The surface covered by the binder was mostly helical, a nonpolar patch bordered by acidic side chains and loops on a bacterial four helix bundle protein. The binder was a 65-residue minibinder that laid two helices across it.

Target sequence: MDYATDFNEKYRQRTKLFAVSVIRFYSAFCKHDDETRILGKQLLRSGTSVAANFRAVTRGRSNAEKFSKLCIVVEETDESLFWLELLEEALLIETKHIESIKREAEELLKIFSITRKKWRQQ

Starting binder sequence: MIFISYDDLTPEERRERRRYLLEVLRDAFEAAAWAKKNSDGENRRALANLMENIEEPIDELERAQ

Modelled complex:
Amino acid sequence: MDYATDFNEKYRQRTKLFAVSVIRFYSAFCKHDDETRILGKQLLRSGTSVAANFRAVTRGRSNAEKFSKLCIVVEETDESLFWLELLEEALLIETKHIESIKREAEELLKIFSITRKKWRQQ
Amino acid sequence: MIFISYDDLTPEERRERRRYLLEVLRDAFEAAAWAKKNSDGENRRALANLMENIEEPIDELERAQ
Repeated sequence: MDYATDFNEKYRQRTKLFAVSVIRFYSAFCKHDDETRILGKQLLRSGTSVAANFRAVTRGRSNAEKFSKLCIVVEETDESLFWLELLEEALLIETKHIESIKREAEELLKIFSITRKKWRQQ
Repeated sequence: MIFISYDDLTPEERRERRRYLLEVLRDAFEAAAWAKKNSDGENRRALANLMENIEEPIDELERAQ
């Protein structure tokens, strides 16, 4: 197995689990008032889009297509982090409930930003 | 699990929180607009999409006032 295949399978699974975490987080914490639901809906869209677009990276038929989709993955991960930070900073959701998913978004953002930088040089 | 609900905030505190959210979102929209103006290609399109995704909750929060 080459490293590209291992990377694709690892992060296809990890982004899928992140999307599940976002869905469960929304269901548990974001439906209880208008402000939280409104911001939570944006998080739900962006967080599930991370997984959908990384899956598209793995299925791309050219390096340009893969890079374009990876750029979207970075953007949606960063947007997800923005919504999570705002939910916490506006006192909509306590830190203890959001810390884990926010840290995962931060880690994914670092990984995909580095990958985008490397792929831009190709 | 117990989490923060609107019952933990006074009506005044809730109005202040909504005002804060609108302020942050409007600032983010303007920052994205400025960055878009200075971008091209995929970055410009990405910033346009982000602006749309910020504008939607702004509109929804404003309608609740």

All structures and effects on binding came from a structure prediction model, so they were plausible estimates rather than measurements. Each trial made one substitution in the parent sequence, meaning the best design up to that point.

Trial 1 changed Leu21 to Phe in the binder's first helix, where the leucine lay against target Glu35, Leu86, Ala90 and Leu92. The substitution was predicted to diminish binding sharply. The ring reached target Leu39, but both it and binder Arg17 lost target Leu92, suggesting that the extra bulk disturbed the fit beside that loop.

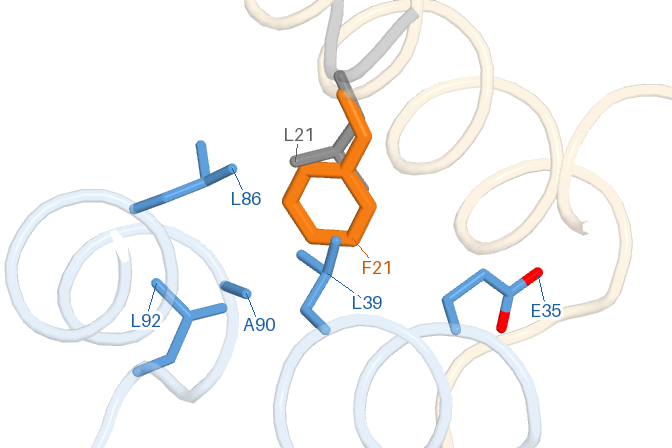
Leu21 to Phe, with the old side chain in gray, the new one in orange, and target Glu35, Leu39, Leu86, Ala90 and Leu92 in blue. Here and below, any dashes link polar atoms that lie close in one sampled model; the text follows the consensus of the predictions, so the two can differ.

Trial 2 changed Pro57 to Ala in the binder's second helix, at a site touching target Gln42 and Trp83. Predicted binding hardly moved. Alanine kept only Trp83, so any benefit from removing a helical proline may have been offset by thinner packing.

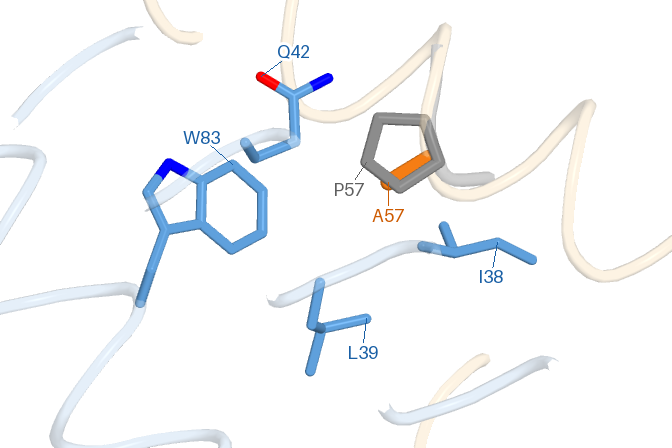
Pro57 to Ala beside target Ile38, Leu39, Gln42 and Trp83.

In trial 3, Leu25 to Val altered a first-helix residue resting on target Phe82, Trp83 and Leu86. This was predicted to diminish binding greatly. Valine only grazed target Leu39 and Leu86, and was probably too short to reach the aromatic rings.

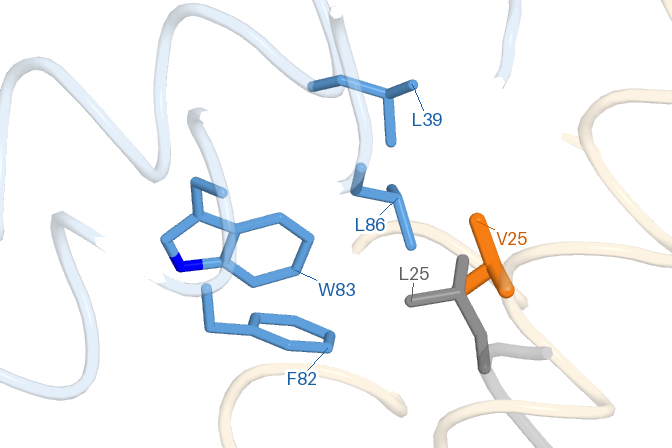
Leu25 to Val with target Leu39, Phe82, Trp83 and Leu86.

Trial 4 tested Ile2 to Pro in the binder's opening loop, where isoleucine brushed target His97. Binding was predicted to stay much the same. Proline made only glancing contact with target Leu91, and new packing on that residue by binder Met1 and Phe3 brought no evident net gain.

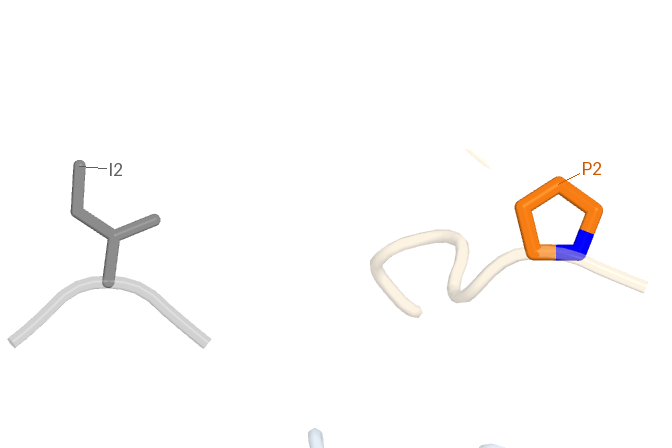
Ile2 to Pro, with the old binder overlaid on the new pose and no target residue near enough to draw.

Trial 5 changed binder Pro57 to Ile, again replacing the ring that met target Gln42 and Trp83. The model predicted diminished binding. Isoleucine kept both partners and added target Ile38, but binder Leu25 came away from target Phe82, Trp83 and Leu86. That loss may have outweighed the local gain.

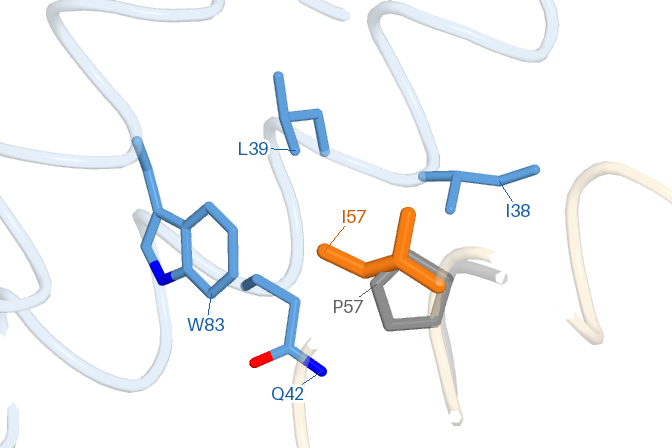
Pro57 to Ile among target Ile38, Leu39, Gln42 and Trp83.

Trial 6 tried Pro57 to Val at the same site over target Gln42 and Trp83. It was predicted to boost binding, and the variant became the parent sequence. Valine touched both residues and target Ile38, as isoleucine had, while binder Leu25 lost only target Phe82. Valine seemed large enough to add packing that alanine could not, yet small enough to spare most of the packing nearby.

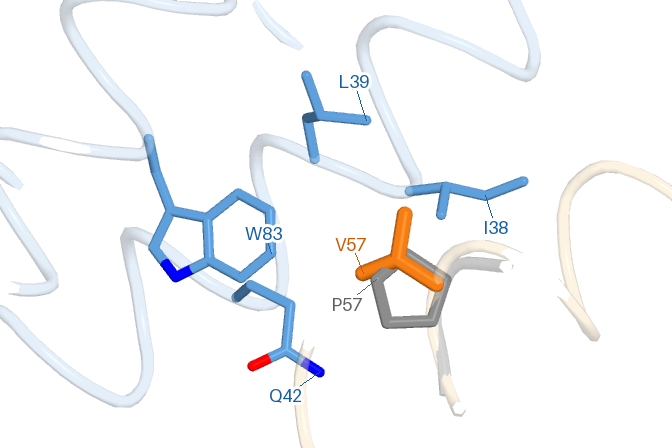
Pro57 to Val among target Ile38, Leu39, Gln42 and Trp83.

Trial 7 changed Val24 to Leu in the binder's first helix, where valine contacted only target Leu86. A boost in binding was predicted, and Leu24 joined Val57 in the parent sequence. Leucine retained target Leu86 and extended to Glu89 and Ala90, probably burying more surface without displacing other contacts.

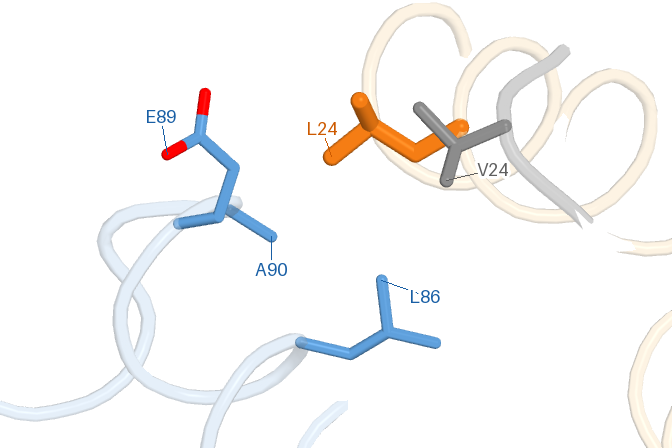
Val24 to Leu against target Leu86, Glu89 and Ala90.

In trial 8, Ile2 to Lys replaced a binder loop residue that by then had no stable contact with the target. Predicted binding was essentially unchanged. Lysine merely skimmed target Leu91, consistent with a peripheral position.

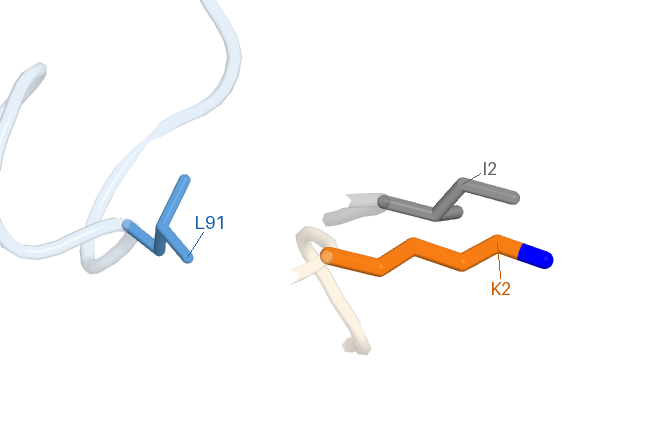
Ile2 to Lys near target Leu91.

Trial 9, Arg14 to Glu, reversed a charge on the binder's first helix, where arginine lightly touched target Glu35. The prediction showed no appreciable change in binding. Glutamate found no lasting partner, so the site was probably too far out for its charge to matter much.

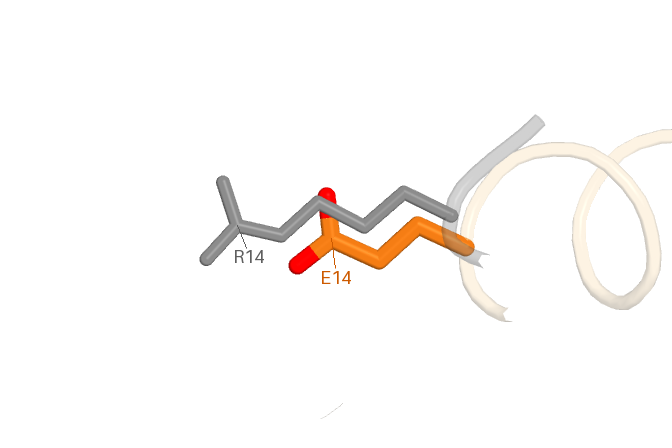
Arg14 to Glu, with no target residue close enough to be shown.

Trial 10 changed binder Leu24 to Tyr, replacing the side chain that spanned target Leu86, Glu89 and Ala90. The substitution was predicted to diminish binding. Tyrosine kept target Leu86 but traded Glu89 and Ala90 for Phe82, and binder Phe3 lost target Leu91. The ring apparently could not settle where leucine had.

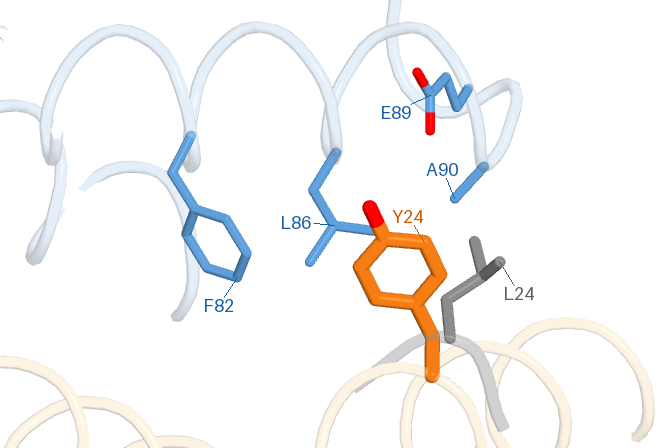
Leu24 to Tyr with target Phe82, Leu86, Glu89 and Ala90.

Trial 11 tested Leu24 to Glu over the same target residues, Leu86, Glu89 and Ala90. Binding was predicted to diminish. Glutamate packed only against target Leu86 and sat close to the negative charge of Glu89, so repulsion and lost nonpolar contact were both likely causes.

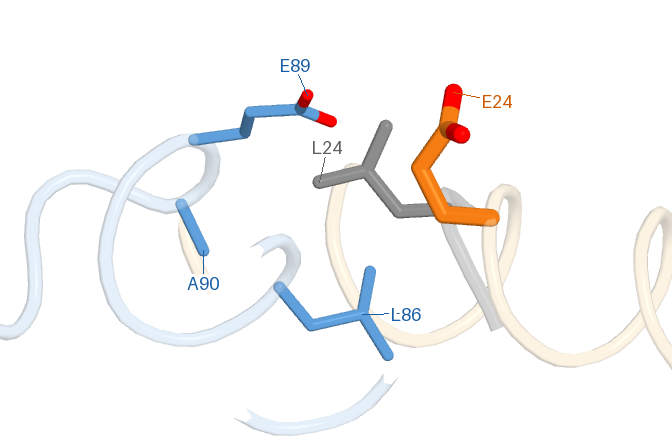
Leu24 to Glu beside target Leu86, Glu89 and Ala90.

Trial 12 changed Leu61 to Trp near the end of the binder's second helix, where leucine leaned on target Glu35 and Ile38. Predicted binding diminished steeply. Tryptophan exchanged target Ile38 for Leu39, while binder Met1, Phe3 and Arg17 all lost contacts with target Leu91. The large ring may have shifted the binder away from that loop.

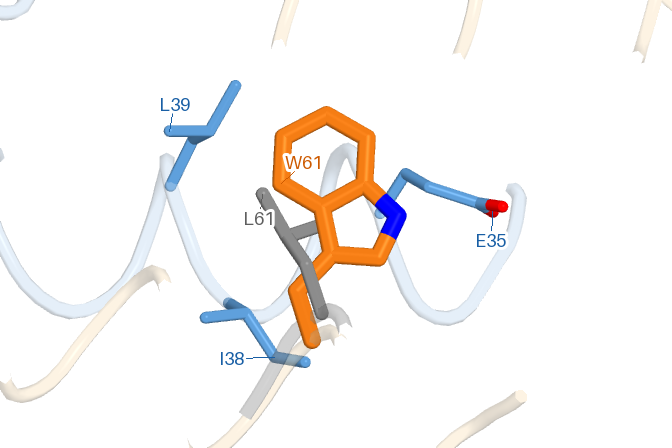
Leu61 to Trp with target Glu35, Ile38 and Leu39.

In trial 13, Tyr6 to Val shrank a binder loop residue that lay against target Asp33. This left predicted binding about level. Valine touched target Leu91 and Glu94 instead, and binder Met1 lost target Leu91, in what looked like an even exchange.

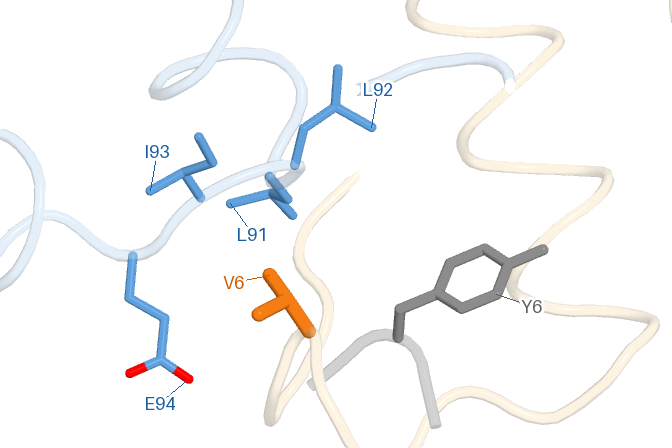
Tyr6 to Val near target Leu91, Leu92, Ile93 and Glu94, with the old binder overlaid on the new pose.

Trial 14 changed Arg17 to Leu in the binder's first helix. The arginine had hydrogen-bonded to the backbone of target Leu91 and rested against Leu92. Its replacement was predicted to diminish binding severely. Leucine touched target Leu91, but its side chain could not donate a hydrogen bond or complement the acidic surroundings, which probably explained the loss.

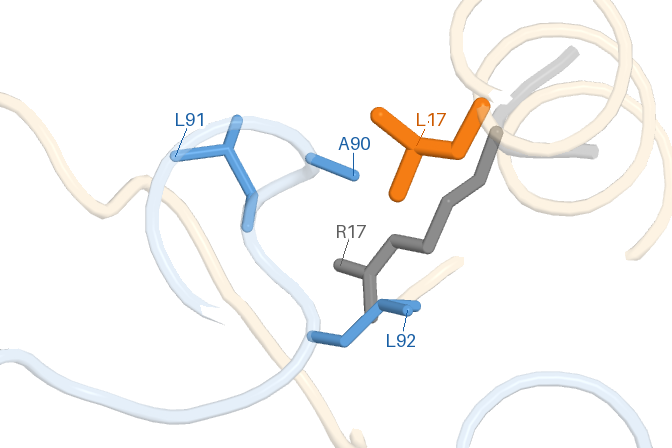
Arg17 to Leu beside target Ala90, Leu91 and Leu92.

Trial 15 tested binder Leu61 to Ile, at the site contacting target Glu35 and Ile38. The substitution was predicted to boost binding and was carried into the parent sequence. Isoleucine touched the same residues, so the contacts did not explain the gain, although a closer match in shape was possible.

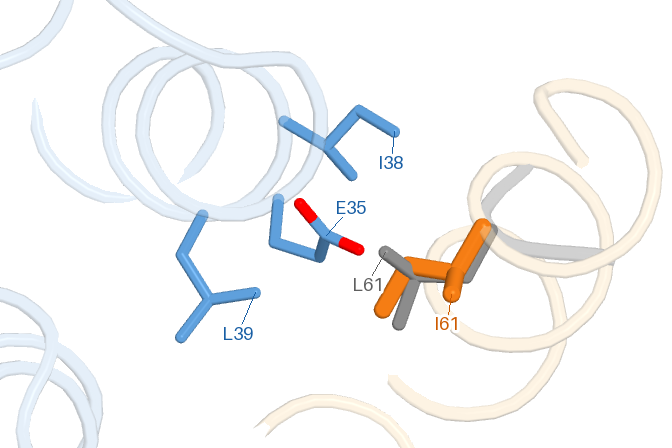
Leu61 to Ile with target Glu35, Ile38 and Leu39.

Trial 16 changed binder Val57 to Phe, where valine sat among target Ile38, Gln42 and Trp83. Greatly diminished binding was predicted. The model could not place this binder reliably, so no new contacts could be read, but crowding by the ring would fit the earlier result with isoleucine at this site.

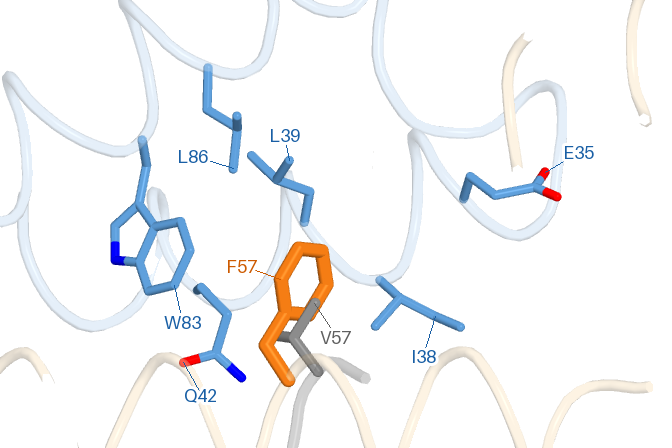
Val57 to Phe with target Glu35, Ile38, Leu39, Gln42, Trp83 and Leu86.

The best design combined Pro57 to Val, Val24 to Leu and Leu61 to Ile. Together they were predicted to boost binding greatly over the start, and the interface was modelled with confidence.

Final binder sequence: MIFISYDDLTPEERRERRRYLLELLRDAFEAAAWAKKNSDGENRRALANLMENIEEVIDEIERAQ

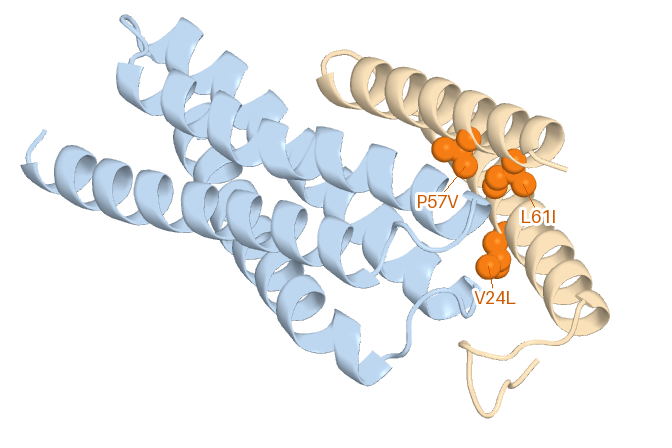
The final complex, with the target in pale blue, the binder in pale orange and the side chains that differ from the start as orange spheres.

Overall, the predictions favored aliphatic side chains closely matched in size to their sites. On the binder's first helix, that meant Leu21, Leu24 and Leu25 over the patch around target Leu86 and Ala90. On the second, it meant Val57 against target Ile38, Gln42 and Trp83, and Ile61 against target Glu35 and Ile38. At the rim they favored keeping binder Arg17, which in the final model paired with target Asp33 and hydrogen-bonded to the backbone of target Leu91. Binder positions 2, 6 and 14 tolerated the substitutions tried. The predictions argued against aromatic rings at binder positions 21, 24, 57 and 61, a shorter side chain at 25, a nonpolar one at 17, and a negative charge at 24 beside target Glu89.